The target is an RNA polymerase sigma-70 factor of the ECF subfamily, from Micrococcales.

Target sequence: MPLDEDVVAAIYRDHGAALKRFVLSASRDPQLADDVVQETVLRVWQQAPQITGSLRSYLFRTARNIMIDNYRKAQRRPQETGDREVPDPTDGAGAAGRIDDLLNKVLMEEALLRLSAEHRDVLVALHYRRCTVQEAAAQLKIPSGTVKSRAFYAVRALRTILDEMGVQR
Starting binder, a minibinder of 87 residues: QEEFESFDPLLRFVINFLKSFREMVEEYMEENGEDGLDEEDREAYEEVLRLLDNAERLAGLSSSEIFARLLRMMERYDRFADKHFNQ

Backbone model:
Amino acid sequence: MPLDEDVVAAIYRDHGAALKRFVLSASRDPQLADDVVQETVLRVWQQAPQITGSLRSYLFRTARNIMIDNYRKAQRRPQETGDREVPDPTDGAGAAGRIDDLLNKVLMEEALLRLSAEHRDVLVALHYRRCTVQEAAAQLKIPSGTVKSRAFYAVRALRTILDEMGVQR
Amino acid sequence: QEEFESFDPLLRFVINFLKSFREMVEEYMEENGEDGLDEEDREAYEEVLRLLDNAERLAGLSSSEIFARLLRMMERYDRFADKHFNQ
């Protein structure tokens, strides 16, 4: 079924803010972020009949690819002229590796921000502050058993959020 | 070995997550014996131990590769915990 303007509006309504926040966090340029979101929605709209998985995941992967392309273009001097010479498709090549690392850092930070405060606090205590379960319980003022169960659900929620943000397994 | 290293926030999260997973499995074994682990559990535990014993190899991976490991190990963690601790 072809997309129409109502579907484009729904994409913006349902996913636009999350997508823009991710892109803005990576680019730190509001105008570029708007441009990336706009191009992302356009590309997804043109390919929507063929999308078979999560639309949100596809939007995020598309936005990420656009940002990688923009970064590669910005690395080239205009006078070398946009010969589309792209690094070898093999992984880890030069500039593509560095921008990928940046985007993954931003993506992790955004994923953590999408957790509830309760889930985020437990994961930060355990996995960034290196608290034991008992130390986290003391800092958060909750029972140790609550730390364990909350950590389980926080990991599940984080995994779901990362999957929705297009992280490939 | 090296000391803890760098400070890639993703790598810190992964290493500390793996330590938490190891502890959960070891606590389970203390209460239920090693025979309480099925083959899937045992494979997950062995992978956690290998990754932690070779943490410097994780530091040498790209962030995309580290993320893929994290997601796979989060799935194994979820299966283990759901099977043995939460329903």
């Amino acid at each position: 079924m072809p997309l129409d303007e109502d579907v484009v509006a729904a994409i913006y309504r349902d996913h636009g803010a999350a997508l823009k926040r991710f892109v803005l966090s990576a680019s730190r340029d509001p105008q570029l972020a708007d441009d990336v979101v706009q191009e992302t929605v356009l590309r997804v709209w043109q390919q929507a009949p063929q999308i078979t998985g999560s639309l949100r995941s596809y939007l995020f992967r598309t936005a990420r690819n656009i940002m990688i392309d923009n970064y590669r273009k910005a690395q080239r001097r205009p006078q070398e002229t946009g010969d589309r010479e792209v690094p070898d498709p093999t992984d880890g090549a030069g500039a593509a590796g560095r921008i990928d690392d940046l985007l993954n850092k931003v993506l992790m930070e955004e994923a953590l921000l999408r957790l509830s405060a309760e889930h985020r606090d437990v994961l930060v205590a355990l996995h960034y502050r290196r608290c034991t379960v008992q130390e986290a319980a003391a800092q958060l003022k909750i029972p140790s058993g609550t730390v364990k169960s909350r950590a389980f659900y926080a990991v599940r929620a984080l995994r779901t959020i990362l999957d929705e943000m297009g992280v490939q397994r | 070995q090296e000391e803890f290293e760098s400070f890639d926030p993703l790598l810190r999260f992964v290493i500390n997550f793996l330590k938490s997973f190891r502890e959960m499995v070891e606590e389970y074994m203390e209460e239920n014996g090693e025979d309480g682990l099925d083959e899937e559990d045992r494979e997950a535990y062995e992978e956690v131990l290998r990754l932690l014993d070779n943490a410097e190899r994780l530091a040498g991976l790209s962030s995309s590769e580290i993320f893929a490991r994290l997601l796979r190990m989060m799935e194994r963690y979820d299966r283990f915990a759901d099977k043995h601790f939460n329903q």

All structures and all changes in binding described here are computed by a model; none has been measured in a laboratory.

Problem: Phe13 lies on the binder's first helix, where its ring touches the target's Met108, Leu123, His127, Tyr128 and Leu158. The starting sequence is the working design. What happens if the ring is enlarged, with the change F13W?

Solution: The mutant is expected to be a weaker binder, so Phe13 stays. Trp13 still reaches Met108, Leu123 and His127 and adds Leu112, but it gives up Tyr128 and Leu158. Nearby, the binder's Pro9 and Arg12 lose their hydrogen bonds to Tyr128, while Ser20 gains one to His127. Probably the larger side chain fits this pocket less well and disturbs its neighbours.

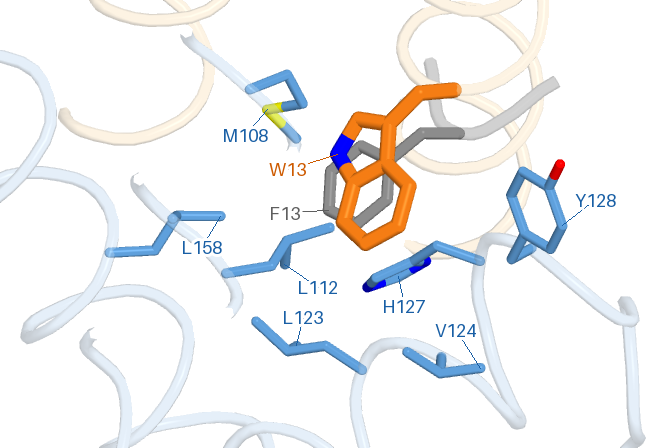
Close-up of F13W, with the old side chain in gray, the new one in orange and target residues including Met108, Leu123, His127 and Tyr128 in blue. These views use one predicted model apiece and draw its polar contacts as dashes; the text goes by what most predictions agree on, which may be fewer bonds.

Problem: Phe67, on the binder's third helix, sits among the target's Asn104, Leu107, Met108, Leu162 and Val167. What does a short, negatively charged side chain do there, in F67D?

Solution: F67D is predicted to destabilize the complex severely, and the working design is unchanged. The model finds no dependable placement for the mutant, so there are no new contacts to compare. The likely reason is charge: most of the residues around position 67 are nonpolar and offer an aspartate little in return for leaving water.

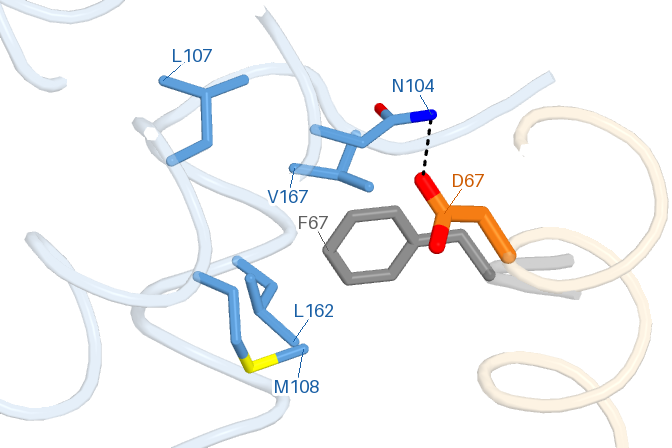
Close-up of F67D, with the target's Asn104, Leu107, Met108, Leu162 and Val167.

Problem: Glu75, also on the third helix, lies against the target's Arg159 without forming a salt bridge. The change E75D keeps the negative charge but shortens the side chain. Does the length matter?

Solution: It seems to, for the predicted effect is positive, and E75D is carried into the working design. Asp75 forms salt bridges with both Arg159 and Arg169 of the target. The binder's Arg72 now also touches Arg169, and Asp78 touches Arg159. A plausible reading is that the shorter acid pairs better with these two positive charges.

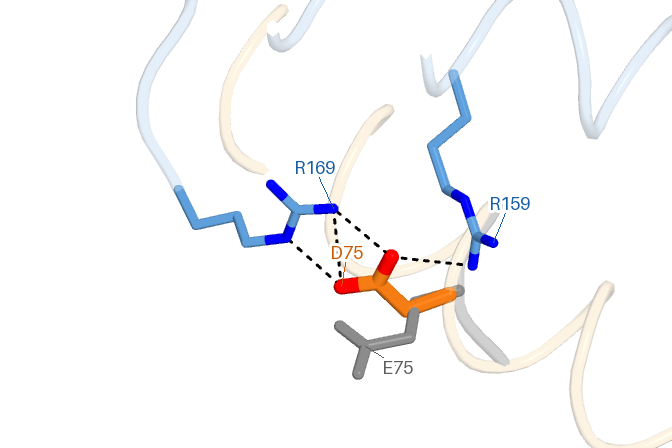
Close-up of E75D, with the target's Arg159 and Arg169.

Problem: Three changes now arrive together: F13Y and F17M on the first helix, and L71A on the third. Phe17 touches the target's His127 and Val155, while Leu71 touches Arg159, Leu162, Val167 and Arg169. Can the interface absorb all three?

Solution: This mutant is predicted to bind far more weakly, and none of its changes is kept. Tyr13 gains a hydrogen bond to His127 but loses Leu123. Met17 loses Val155, and Ala71 keeps only Arg169. The binder's Ser64 also loses its hydrogen bond to the target's Arg64. Lost nonpolar contact probably contributes, but the trio cannot show which change costs most.

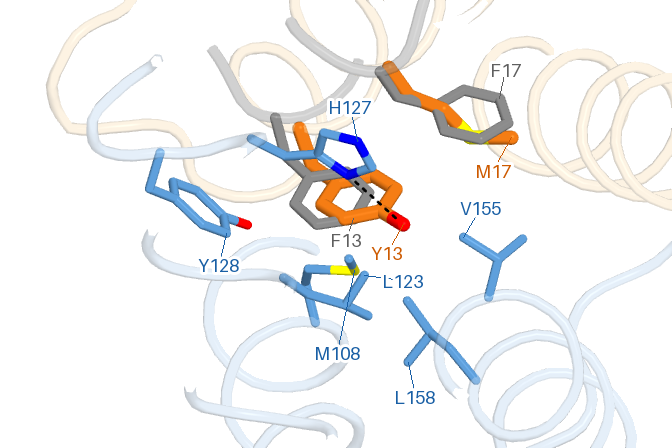
Close-up of F13Y and F17M, with target residues including Met108, His127, Tyr128 and Val155.

Problem: Consider position 17 by itself. F17Y keeps the aromatic ring and adds a hydroxyl group. Is that a harmless addition beside the target's His127 and Val155?

Solution: Not according to the model, which predicts weaker binding; the working design keeps Phe17. Tyr17 touches the same two residues as before, so the contacts do not explain the loss. The added polar group may be poorly accommodated, but that is only a guess.

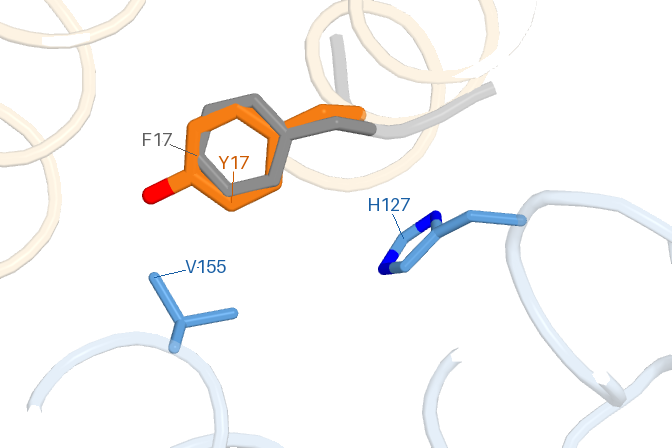
Close-up of F17Y, with the target's His127 and Val155.

Problem: Met74, on the third helix, reaches the target's Val155, Leu158, Arg159 and Leu162. How much depends on that long side chain, if M74A cuts it back to a methyl group?

Solution: A great deal, it appears: M74A is predicted to weaken binding strongly, and Met74 remains. Ala74 touches only Arg159, and the hydrogen bond from the binder's Ser64 to the target's Arg64 disappears as well. Alanine is probably too small to fill the space among these nonpolar residues.

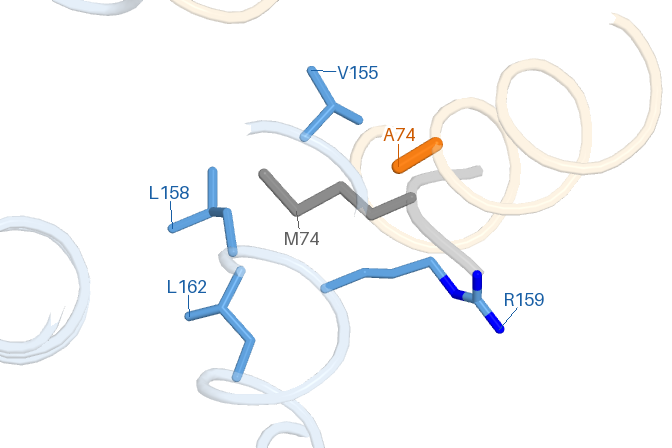
Close-up of M74A, with the target's Val155, Leu158, Arg159 and Leu162.

Problem: Return to Phe13, still surrounded by Met108, Leu123, His127, Tyr128 and Leu158 of the target. F13L keeps the side chain nonpolar but removes the ring. Is being greasy enough?

Solution: Here the mutant is expected to be a much weaker binder, and the working design stands. The model offers no reliable arrangement of the complex, so the new contacts cannot be read. Since leucine is also nonpolar, the size and aromatic character of phenylalanine are the likelier things missed.

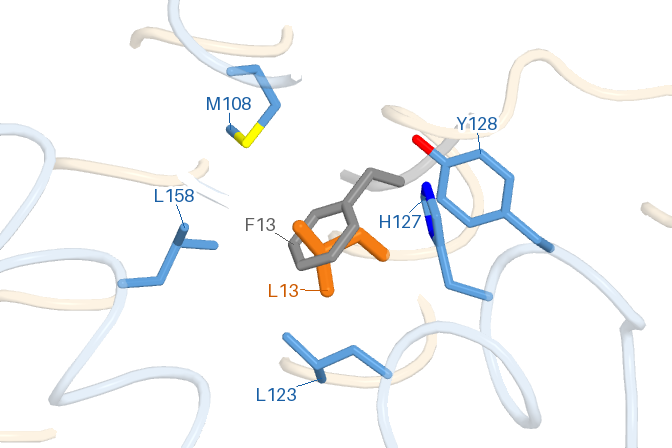
Close-up of F13L, with the target's Met108, Leu123, His127, Tyr128 and Leu158.

Problem: What of F17M on its own, which replaces the ring at position 17 with a flexible, nonpolar chain?

Solution: The predicted effect is strongly negative, and Phe17 stays. Met17 still touches His127 and Val155, so the damage shows up elsewhere: the binder's Phe13 loses Met108 and Leu123, and Arg12 loses its packing against Tyr128. Perhaps the flexible chain supports the first helix less well than a ring does, though the contacts alone do not prove it.

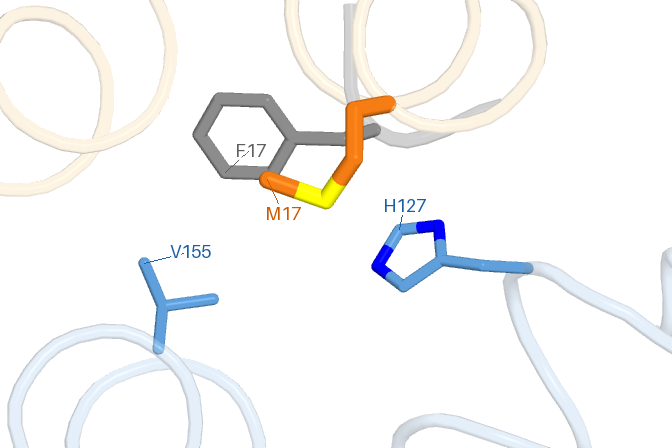
Close-up of F17M, with the target's His127 and Val155.

Problem: Leu71 touches Arg159, Leu162, Val167 and Arg169 on the target. L71V leaves it nonpolar but slightly smaller. Does so small a trim matter?

Solution: Yes, in the model's view: L71V is predicted to destabilize the complex, and it is not adopted. Val71 touches only Arg159. The binder's Ser63 and Ser64 lose hydrogen bonds to Asp101, Arg64 and Asn104, and Asp8 comes near Asp101, a like charge. The shorter side chain probably reaches too little of the target.

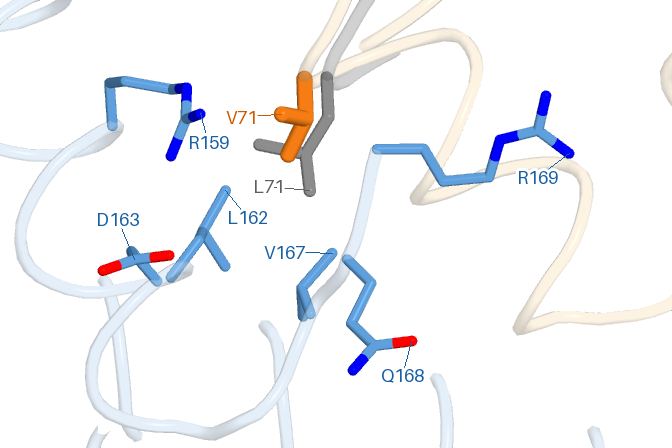
Close-up of L71V, with target residues including Arg159, Leu162, Val167 and Arg169.

Problem: Arg72, a neighbour on the third helix, lies against the target's Arg169. Could an aromatic side chain take over, in R72Y?

Solution: R72Y is expected to bind more weakly, so the arginine is retained. Tyr72 makes no lasting contact with the target. Leu71 gains Gln168, but Ala68 loses Arg169, and Asp78 loses its salt bridge with Arg159. That lost charge pairing is a reasonable, if partial, explanation.

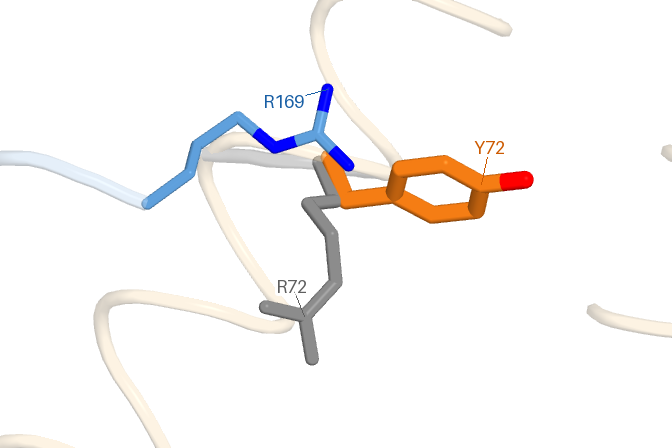
Close-up of R72Y, with the target's Arg169.

Problem: Farther along the third helix, Tyr77 rests on the target's Phe152 and Val155. What if the ring gives way to a positive charge, in Y77K?

Solution: The complex is predicted to be much less stable, and Tyr77 stays in place. Lys77 has no steady contact with the target. The salt bridge between the binder's Glu27 and Lys148 goes too, as do Ser64's hydrogen bonds to Arg64 and Asn104; Leu10 gains only Met108. A charged side chain is likely a poor partner for a phenylalanine and a valine.

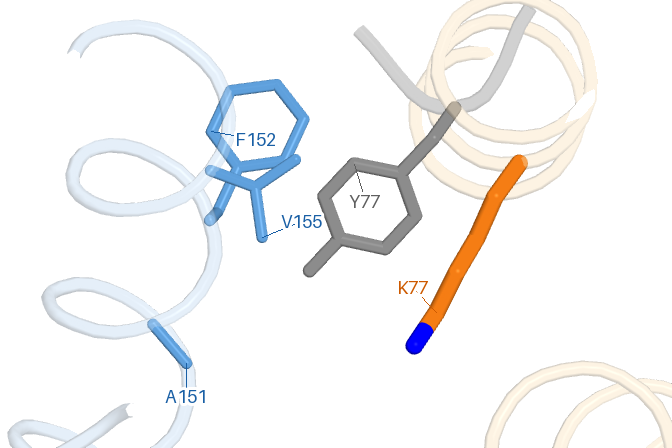
Close-up of Y77K, with the target's Ala151, Phe152 and Val155.

Problem: Another trio: R12Q on the first helix, with Y77T and D78N on the third. Arg12 packs against Tyr128, and Asp78 forms salt bridges with Arg156 and Arg159. What becomes of the interface when all three change?

Solution: Binding is predicted to weaken greatly, and the working design does not move. Gln12 hydrogen-bonds to the backbone of Tyr128, but Thr77 has no steady contact, and Asn78 merely touches Arg156. Asparagine carries no charge, so it cannot keep the salt bridges. That probably hurts, yet the three effects cannot be separated.

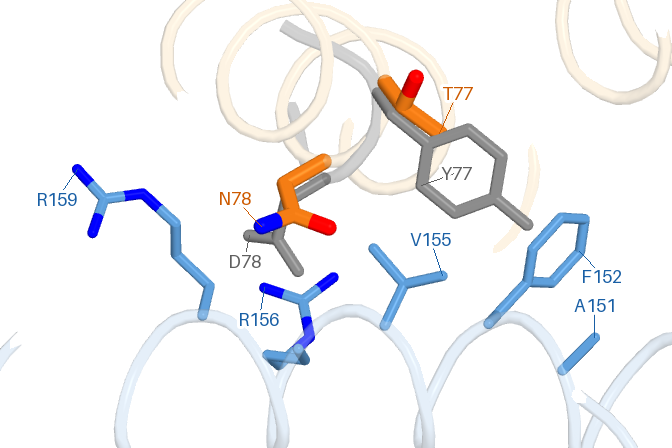
Close-up of D78N and Y77T, with target residues including Phe152, Val155, Arg156 and Arg159.

Problem: L10I and F17H on the first helix are combined with F67L on the third. Leu10 only grazes Met108, while Phe17 and Phe67 have the contacts already described. Does this mixture help or harm?

Solution: The mutant is predicted to bind more tightly, and all three changes join the working design. Ile10 touches both Asn104 and Met108. His17 keeps Val155 but loses His127, and Leu67 keeps only Asn104 and Val167. With fewer contacts at two positions, the contacts do not account for the gain, and no single change can claim it. Leu67 does at least remain nonpolar, unlike Asp67.

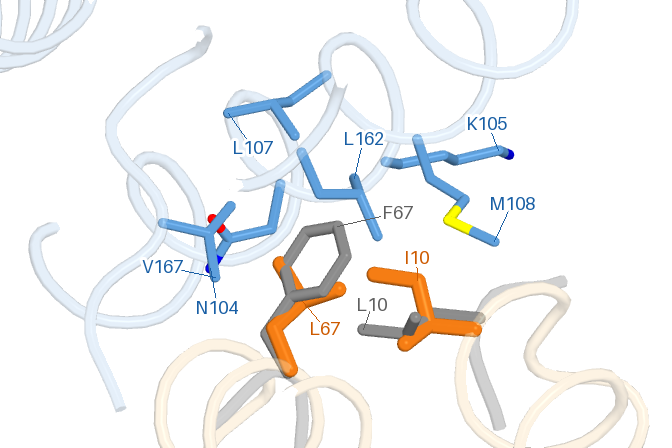
Close-up of F67L and L10I, with target residues including Asn104, Met108, Leu162 and Val167.

Problem: Glu3, in the loop before the first helix, forms a salt bridge with the target's Arg130. E3A removes the charge altogether. Is that bridge essential?

Solution: Apparently not: predicted binding is about the same, and the working design keeps Glu3. Ala3 has no steady contact with the target. One possible reason is that the binder's Glu5 also forms a salt bridge with Arg130.

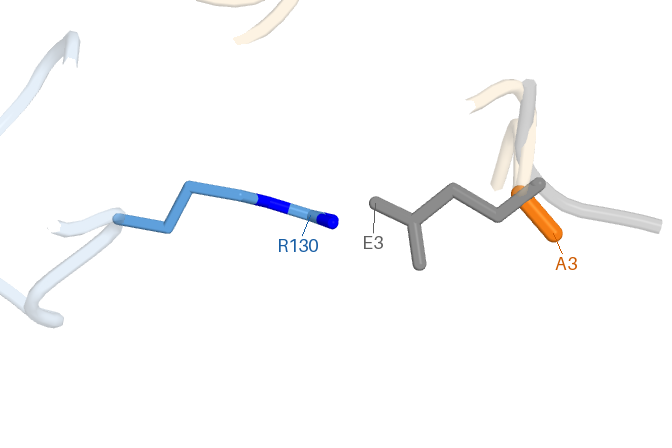
Close-up of E3A, with the target's Arg130.

Problem: E3Q instead keeps a polar side chain of similar size while removing the charge. Does that make any difference at this position?

Solution: Again the model expects essentially no change, and Glu3 remains. Gln3 makes no steady contact either. Glu5 may be compensating here too, which would fit both substitutions.

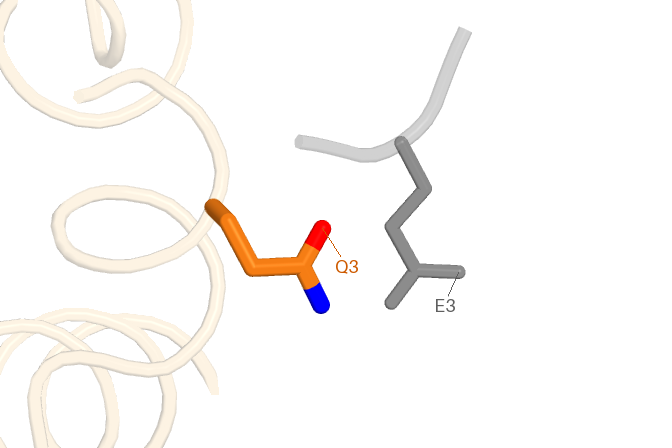
Close-up of E3Q, with the old binder laid onto the new pose and no target residue near enough to be drawn.

The best design overall therefore carries E75D, L10I, F17H and F67L, and it is predicted to bind far more tightly than the starting one.

Final binder: QEEFESFDPILRFVINHLKSFREMVEEYMEENGEDGLDEEDREAYEEVLRLLDNAERLAGLSSSEILARLLRMMDRYDRFADKHFNQ

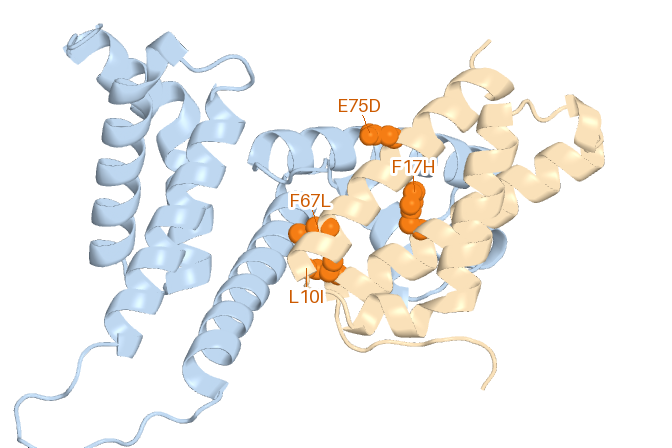
The whole final complex, with the target in pale blue, the binder in pale orange and the side chains that differ from the start as orange spheres.

What, then, does this target want from a binder? The predictions favor a nonpolar core that fits closely. At position 13 they favor phenylalanine over tryptophan or leucine; tyrosine was tried only in company. Positions 71 and 74 favor leucine and methionine, with enough length to reach Leu162 and its neighbours. Position 67 should stay nonpolar, and position 77 favors tyrosine, with lysine a poor choice. Position 17 is subtler: tyrosine and methionine are each disfavored alone, while histidine is accepted only as part of a combination.

Around that core, the target's arginines call for acids. Aspartate at 75 is favored over glutamate, and Asp78 and Asp82 pair with Arg156, though neither was tested alone. Arg72 is worth keeping over tyrosine, whereas Glu3 looks dispensable. Ser63 and Ser64 supply hydrogen bonds near Asp101 and Asn104, and Asn16 supplies one to the backbone of His127, but these were never varied. Above all, the predictions advise against placing charge in the nonpolar patches or shortening the side chains that fill them.